Researcher: The binder covers a surface of strands, loops and a short helix on a DUF424-containing protein from a mine drainage metagenome. The target sequence is: MAPDPVEPDLGYVMRVHRVRAEFLVAACDAELLGRDLPVGTAGRTVKVTPEFYGERRVTRDELLWALQRATIANLLGARTLRLAQEGGFVDPTDAGDLGGVPHAEIFAMLG

The starting nanobody, numbered sequentially along its chain, is: EVQLQASGGGLVQAGGSLRLSCAASGSILSVHVWAWYRQSPGKERELVAKSNSGGTIYADSVKGRFTISNDAAKNTVDLQMNSLKPEDTAVYYCNALVLIIEDGELIPYSVWGQGTQVTVSS

Co-folded model of the target and the binder:
Amino acid sequence: MAPDPVEPDLGYVMRVHRVRAEFLVAACDAELLGRDLPVGTAGRTVKVTPEFYGERRVTRDELLWALQRATIANLLGARTLRLAQEGGFVDPTDAGDLGGVPHAEIFAMLG
Amino acid sequence: EVQLQASGGGLVQAGGSLRLSCAASGSILSVHVWAWYRQSPGKERELVAKSNSGGTIYADSVKGRFTISNDAAKNTVDLQMNSLKPEDTAVYYCNALVLIIEDGELIPYSVWGQGTQVTVSS
Repeated sequence: MAPDPVEPDLGYVMRVHRVRAEFLVAACDAELLGRDLPVGTAGRTVKVTPEFYGERRVTRDELLWALQRATIANLLGARTLRLAQEGGFVDPTDAGDLGGVPHAEIFAMLG
Repeated sequence: EVQLQASGGGLVQAGGSLRLSCAASGSILSVHVWAWYRQSPGKERELVAKSNSGGTIYADSVKGRFTISNDAAKNTVDLQMNSLKPEDTAVYYCNALVLIIEDGELIPYSVWGQGTQVTVSS
């Protein structure tokens, strides 16, 4: 017997940014919030903040629903990328990394 | 602060080619979207092409003739325009949705370059 849903999976955070014509969905594995990631050359870092990636925990269904509406997505973390790949939003061969963490920027096809 | 610098416009005969270039300067973590827009006198600014790592979109009027490409290491975007027609005459603008780091925080915003005139004579 498959397990009953007892509680939504809340392993993600997400925030929507509206910039001109773009509906940018920023999402990451919730456990990444607060980390400092090395970027570029030595000494430069970026913090994974709720101001960009969101503070409210969201379910996998909520994230997938948002990705269907996004014009751009910025996705960080292995769990987030795997979900997006399973949903058909990102080609596994196009995923990169940000400071050693799986990362993808995707561009939704219009129409 | 990010600035976009466009170049490559000019006068060309119909059937000819031009390559527009646009370079971003400033402290940029990444460019989420590169775009080229154009505006003819008396008309609304229209999208010509959009691109990032996930794909490319072209206006129907330029498909097969124009190619957008970018160099992430240099933070540049180009628009190769082939088989130019008089109706391609316009001021072309580059645009980027950039992600910067400010006080350790990621900030997305849209930035525009100055226009560059493209004139296609018959």

Modeller: Every structure here, and every rise, fall or lack of change in binding, is a computational estimate rather than a measurement.

Researcher: Is Ser53Pro, in the binder's CDR2, tolerated without loss of affinity?

Modeller: Yes, and predicted affinity improves greatly. Serine only grazes target Glu105, whereas proline rests against target Phe107. Its nonpolar ring plausibly suits that aromatic side chain and may steady the loop. This becomes the current lead.

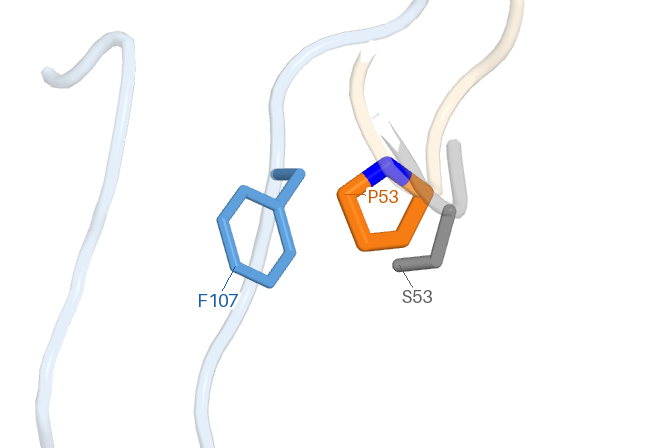
Ser53Pro beside target Phe107, with the old binder overlaid on the new pose, the old side chain gray, the new orange and target residues blue. Only one of the repeated predictions is pictured each time, with dashes for its possible hydrogen bonds; some don't hold up in repeat predictions, and the text doesn't count them.

Researcher: Is Gly54Arg with Ile57Asn, also in CDR2, a gain, a loss or neutral?

Modeller: A predicted gain. Glycine hardly reaches the target, but arginine lies along target Phe107, Ala108 and Met109 and hydrogen-bonds to the Phe107 backbone. Asn57 keeps isoleucine's contact with target Leu110, and binder Thr56 gains a backbone hydrogen bond to target Gly111. Arginine's reach may help, though neither mutation is isolated. Both join the lead.

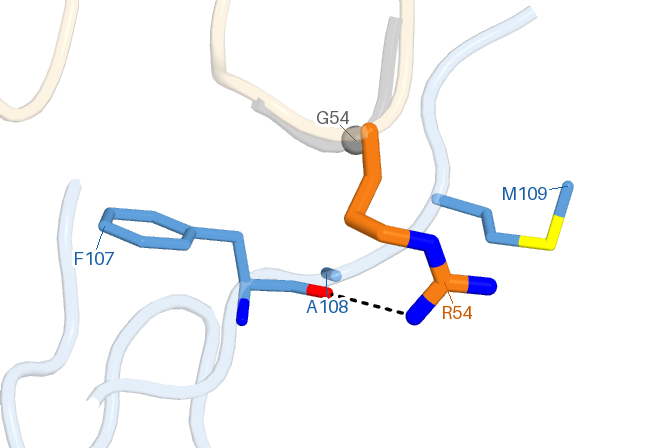
Gly54Arg with target Phe107, Ala108 and Met109.

Researcher: How would you characterise Thr56Ser?

Modeller: Neutral: modelled binding is essentially unaltered. Either CDR2 residue bonds to target Gly111 through its backbone, so threonine's methyl group seems dispensable. The lead keeps Thr56.

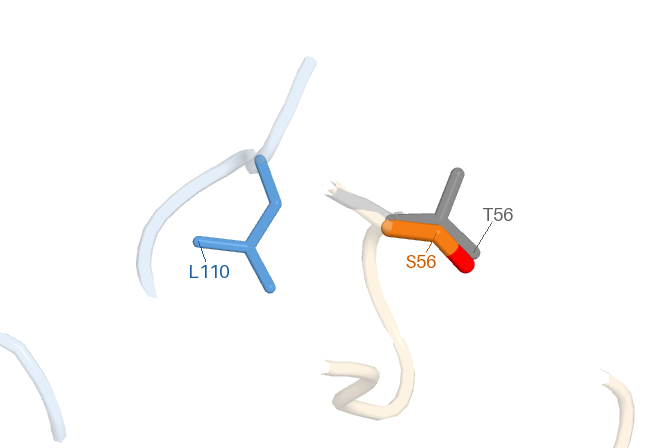
Thr56Ser near target Leu110.

Researcher: What consequence does His32Leu, in CDR1, have?

Modeller: Practically none is predicted. Leucine retains histidine's contacts with target Ile72 and Phe107 but cannot hydrogen-bond to target Glu105. Filling the space may matter more than that bond. His32 stays.

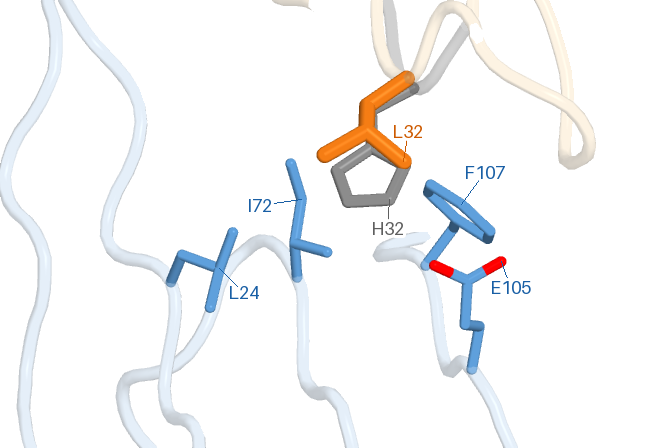
His32Leu among target Leu24, Ile72, Glu105 and Phe107.

Researcher: Would you expect Leu99Glu with Ser110Thr, both in CDR3, to loosen the hold?

Modeller: Yes, the predicted hold loosens sharply, and the binder adopts a different pose. Leu99 had sat against target Phe52, and Ser110 against target Arg20. Now Glu99 meets target Trp65 and forms a salt bridge with Arg69, while Thr110 hydrogen-bonds to target Glu62. A charge probably suits the Phe52 patch poorly, although the mutations come together. Neither is kept.

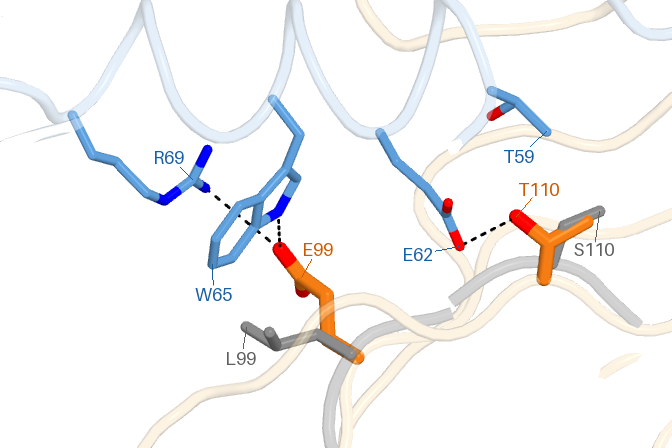
Leu99Glu and Ser110Thr with target Thr59, Glu62, Trp65 and Arg69, the old binder overlaid on the new pose.

Researcher: Are Leu29Phe and Ser110Asp tolerated together?

Modeller: Yes, and computed affinity even improves. In CDR1, Leu29 only brushes target Arg44, whereas the larger phenylalanine settles against target Val39, Leu98 and His103. Asp110 adds a salt bridge to target Arg20 and touches Val19. Binder Ser30 gains a hydrogen bond to target Glu105, while Thr56 loses its bond to the target. Fuller packing and charge pairing could both contribute, and both mutations enter the lead.

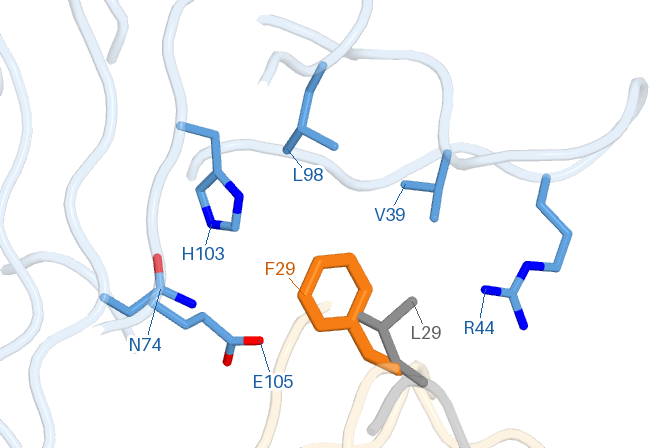
Leu29Phe with target Val39, Arg44, Asn74, Leu98, His103 and Glu105.

Researcher: How would you label Thr56Asp with the binder's Glu105Val?

Modeller: Neutral, by prediction. Position 56 stays marginal. In CDR3, valine keeps the contact with target Thr49 and removes a negative charge near target Glu51, but binder Lys50 loses its salt bridge to target Glu22. These effects may cancel, or each be small. The lead is unchanged.

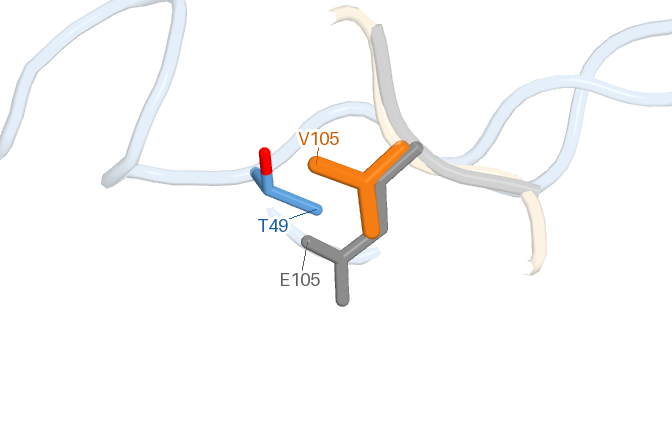
Binder Glu105Val beside target Thr49.

Researcher: What is the effect of Pro53Leu with Leu99Val?

Modeller: Unfavourable: predicted binding suffers. Leu53 still meets target Phe107 and Val99 still meets target Phe52, though binder Pro108 loses target Leu24. The shorter valine may fill its site less well, or CDR2 may miss proline's rigidity; the contacts do not settle which. Both are dropped.

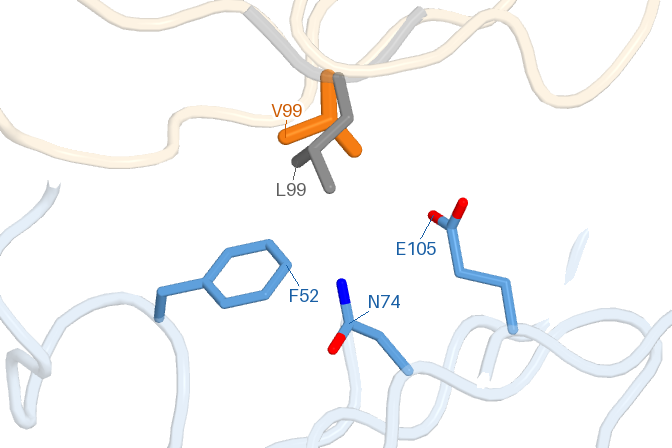
Leu99Val with target Phe52, Asn74 and Glu105.

Researcher: What does Leu106Arg, in CDR3, do to binding?

Modeller: Binding becomes weaker in the model. Arginine keeps leucine's contacts with target Val46, Phe52 and Tyr53, even adding a hydrogen bond to Tyr53. However, binder Phe29 leaves target Val39, Leu98 and His103 for Val46. A long, charged side chain seems to suit this hydrophobic patch poorly and disturb neighbouring packing. Leu106 stays.

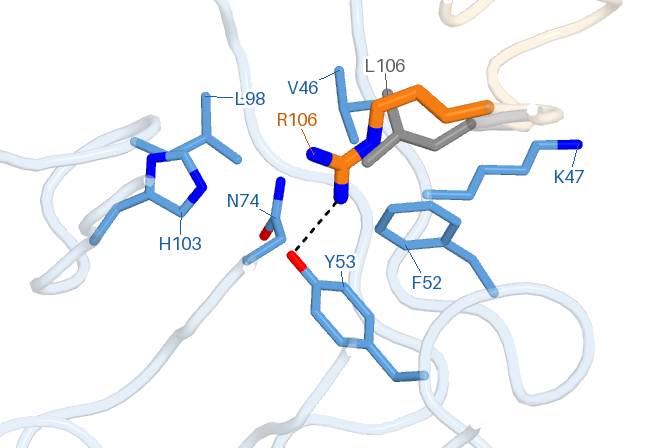
Leu106Arg with target Val46, Lys47, Phe52, Tyr53, Asn74, Leu98 and His103.

Researcher: Should His32Leu with Asn57Tyr loosen the hold?

Modeller: No, the expected hold is about the same. Leu32 keeps target Ile72 and Phe107 while giving up Leu24 and the hydrogen bond to target Glu105. Tyr57, like asparagine, only skims target Leu110, so its ring apparently finds little use. Neither is adopted.

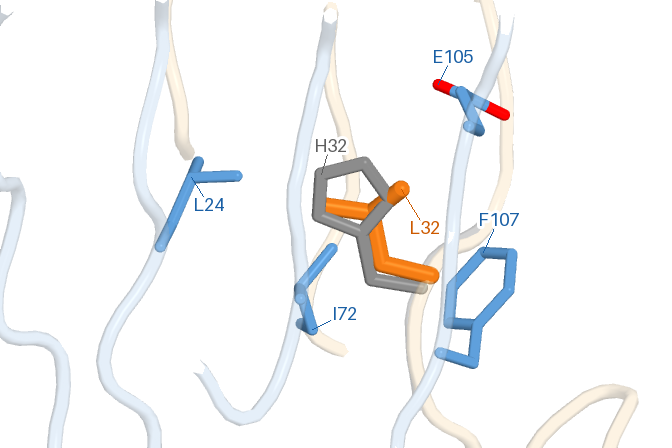
His32Leu with target Leu24, Ile72, Glu105 and Phe107.

Researcher: Is Pro53Ser with the binder's Glu105Lys tolerated?

Modeller: Yes, with predicted affinity about unchanged. Serine largely loses touch with target Phe107. Lysine keeps the contact with target Thr49 and removes the like-charge pairing with target Glu51. That relief might offset losing proline, or proline may matter less in this lead, which stays as it is.

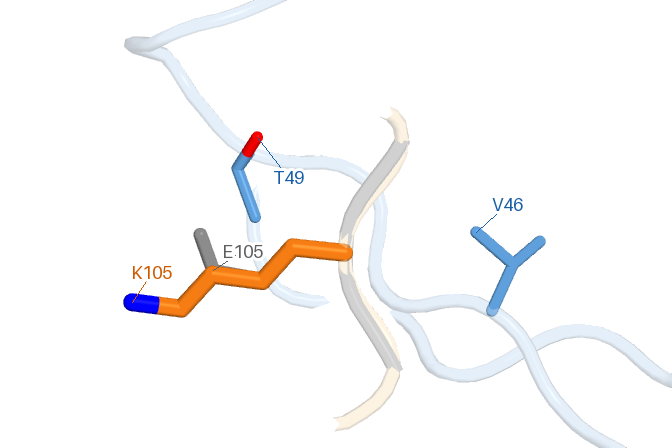
Binder Glu105Lys near target Val46 and Thr49.

Researcher: Gain, loss or neutral for Asn57Arg with Asp110Leu?

Modeller: Neutral in the calculations. Arg57 remains on the fringe, near target Leu110 and Gly111. The binder's new leucine still contacts target Val19 and Arg20 without a salt bridge, suggesting that the charge pair is optional. Neither is carried forward.

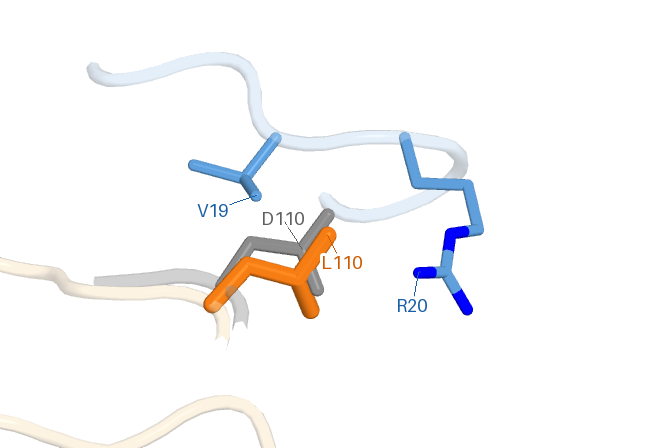
Asp110Leu beside target Val19 and Arg20.

Researcher: How would you characterise Asp110Asn alone?

Modeller: Neutral again, as modelled. Asparagine stays against target Arg20 but loses the salt bridge and the contact with target Val19. The bridge therefore seems to add little, which points indirectly to Phe29 for the earlier joint gain. The lead retains Asp110.

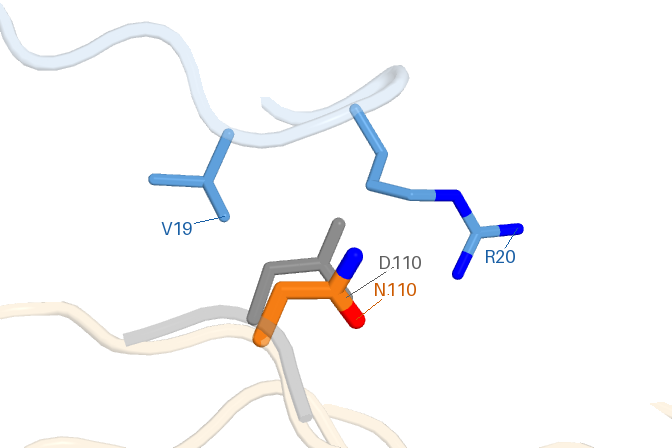
Asp110Asn beside target Val19 and Arg20.

Researcher: What follows from Ser30Arg with Pro53Ser?

Modeller: Predicted binding weakens. In CDR1, Arg30 replaces serine's hydrogen bond to target Glu105 with a salt bridge, and Ser53 still contacts target Phe107. Elsewhere, binder Tyr37 loses its hydrogen bond to target Arg20, and binder Pro108 loses target Leu24. Arginine's bulk may shift the fit, but losing proline could also contribute. Both are discarded.

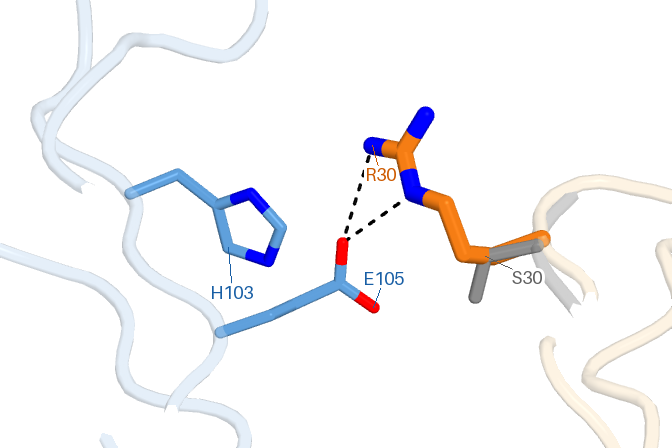
Ser30Arg with target His103 and Glu105.

Researcher: Would Ser51Asp with Gly104Ala loosen the hold?

Modeller: No, the computed hold hardly changes. In CDR2, either residue at 51 scarcely reaches target Leu110. In CDR3, alanine preserves glycine's backbone hydrogen bond to target Lys47, which needs no particular side chain. The lead stands.

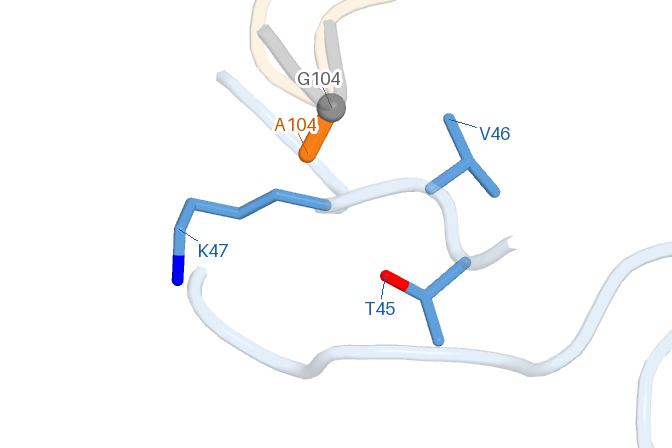
Gly104Ala with target Thr45, Val46 and Lys47.

Researcher: Are Asn95Gln and Gly104Tyr, both in CDR3, tolerated?

Modeller: Yes, with expected affinity much the same. Position 95 remains at the edge of target Arg20. Tyr104 keeps the backbone bond to target Lys47 and adds contact with Thr45, while binder Tyr37 loses its bond to target Arg20. There seems to be room for a ring, without net benefit. Neither is retained.

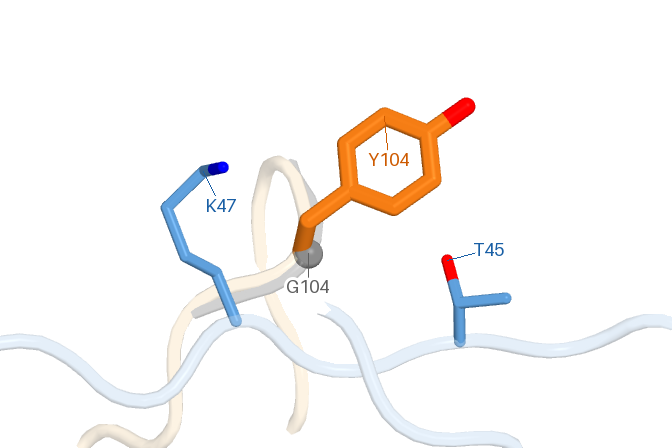
Gly104Tyr with target Thr45 and Lys47.

Researcher: How would you label Val33Gln, in CDR1?

Modeller: Neutral, according to the prediction. Valine leans against target Glu22, whereas glutamine only grazes it. Binder Lys50 loses its salt bridge to Glu22, and binder Asn52 loses target Phe107. New hydrogen bonds, from binder Ile28 to target Arg44 and binder Asn57 to target Gly111, may compensate. Val33 stays.

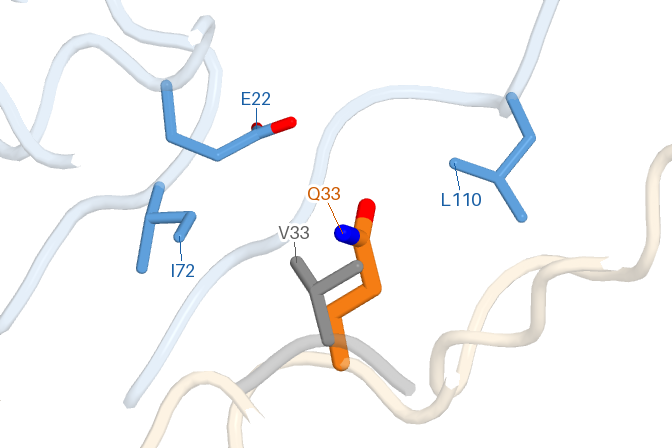
Val33Gln with target Glu22, Ile72 and Leu110.

Researcher: Which design comes out best overall?

Modeller: The one carrying Leu29Phe, Ser53Pro, Gly54Arg, Ile57Asn and Ser110Asp. It is predicted to bind far better than the start, with a confidently modelled interface. Its sequence is: EVQLQASGGGLVQAGGSLRLSCAASGSIFSVHVWAWYRQSPGKERELVAKSNPRGTNYADSVKGRFTISNDAAKNTVDLQMNSLKPEDTAVYYCNALVLIIEDGELIPYDVWGQGTQVTVSS

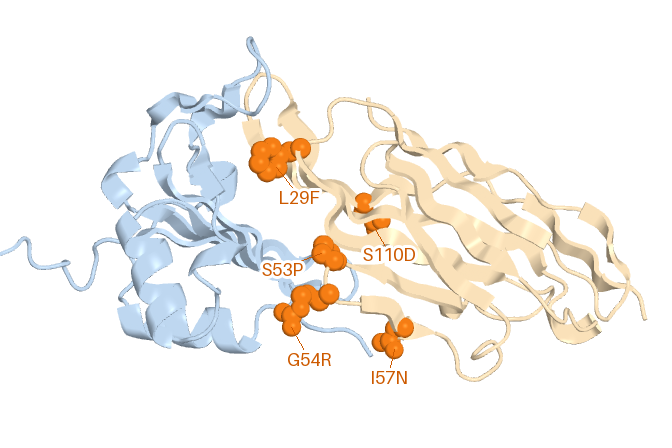
The final complex, with the target pale blue, the binder pale orange and side chains that differ from the start as orange spheres.

Researcher: What does this target want from a binder?

Modeller: The predictions favour nonpolar side chains on its hydrophobic patches: binder Phe29 against target Val39, Leu98 and His103, and binder Leu99, Leu106 and Pro108 around target Phe52. At target Phe107, they favour binder Pro53, with Arg54 reaching along the neighbouring backbone. Binder position 32 accepts histidine or leucine, and position 104 contributes mainly through its backbone. Binder positions 56, 57, 105 and 110 tolerate varied chemistry.

The predictions argue against arginine at binder position 106 and, less certainly because those mutations come in pairs, against glutamate or valine at 99 and arginine at 30. They favour preserving hydrophobic packing over adding a salt bridge or hydrogen bond at its expense.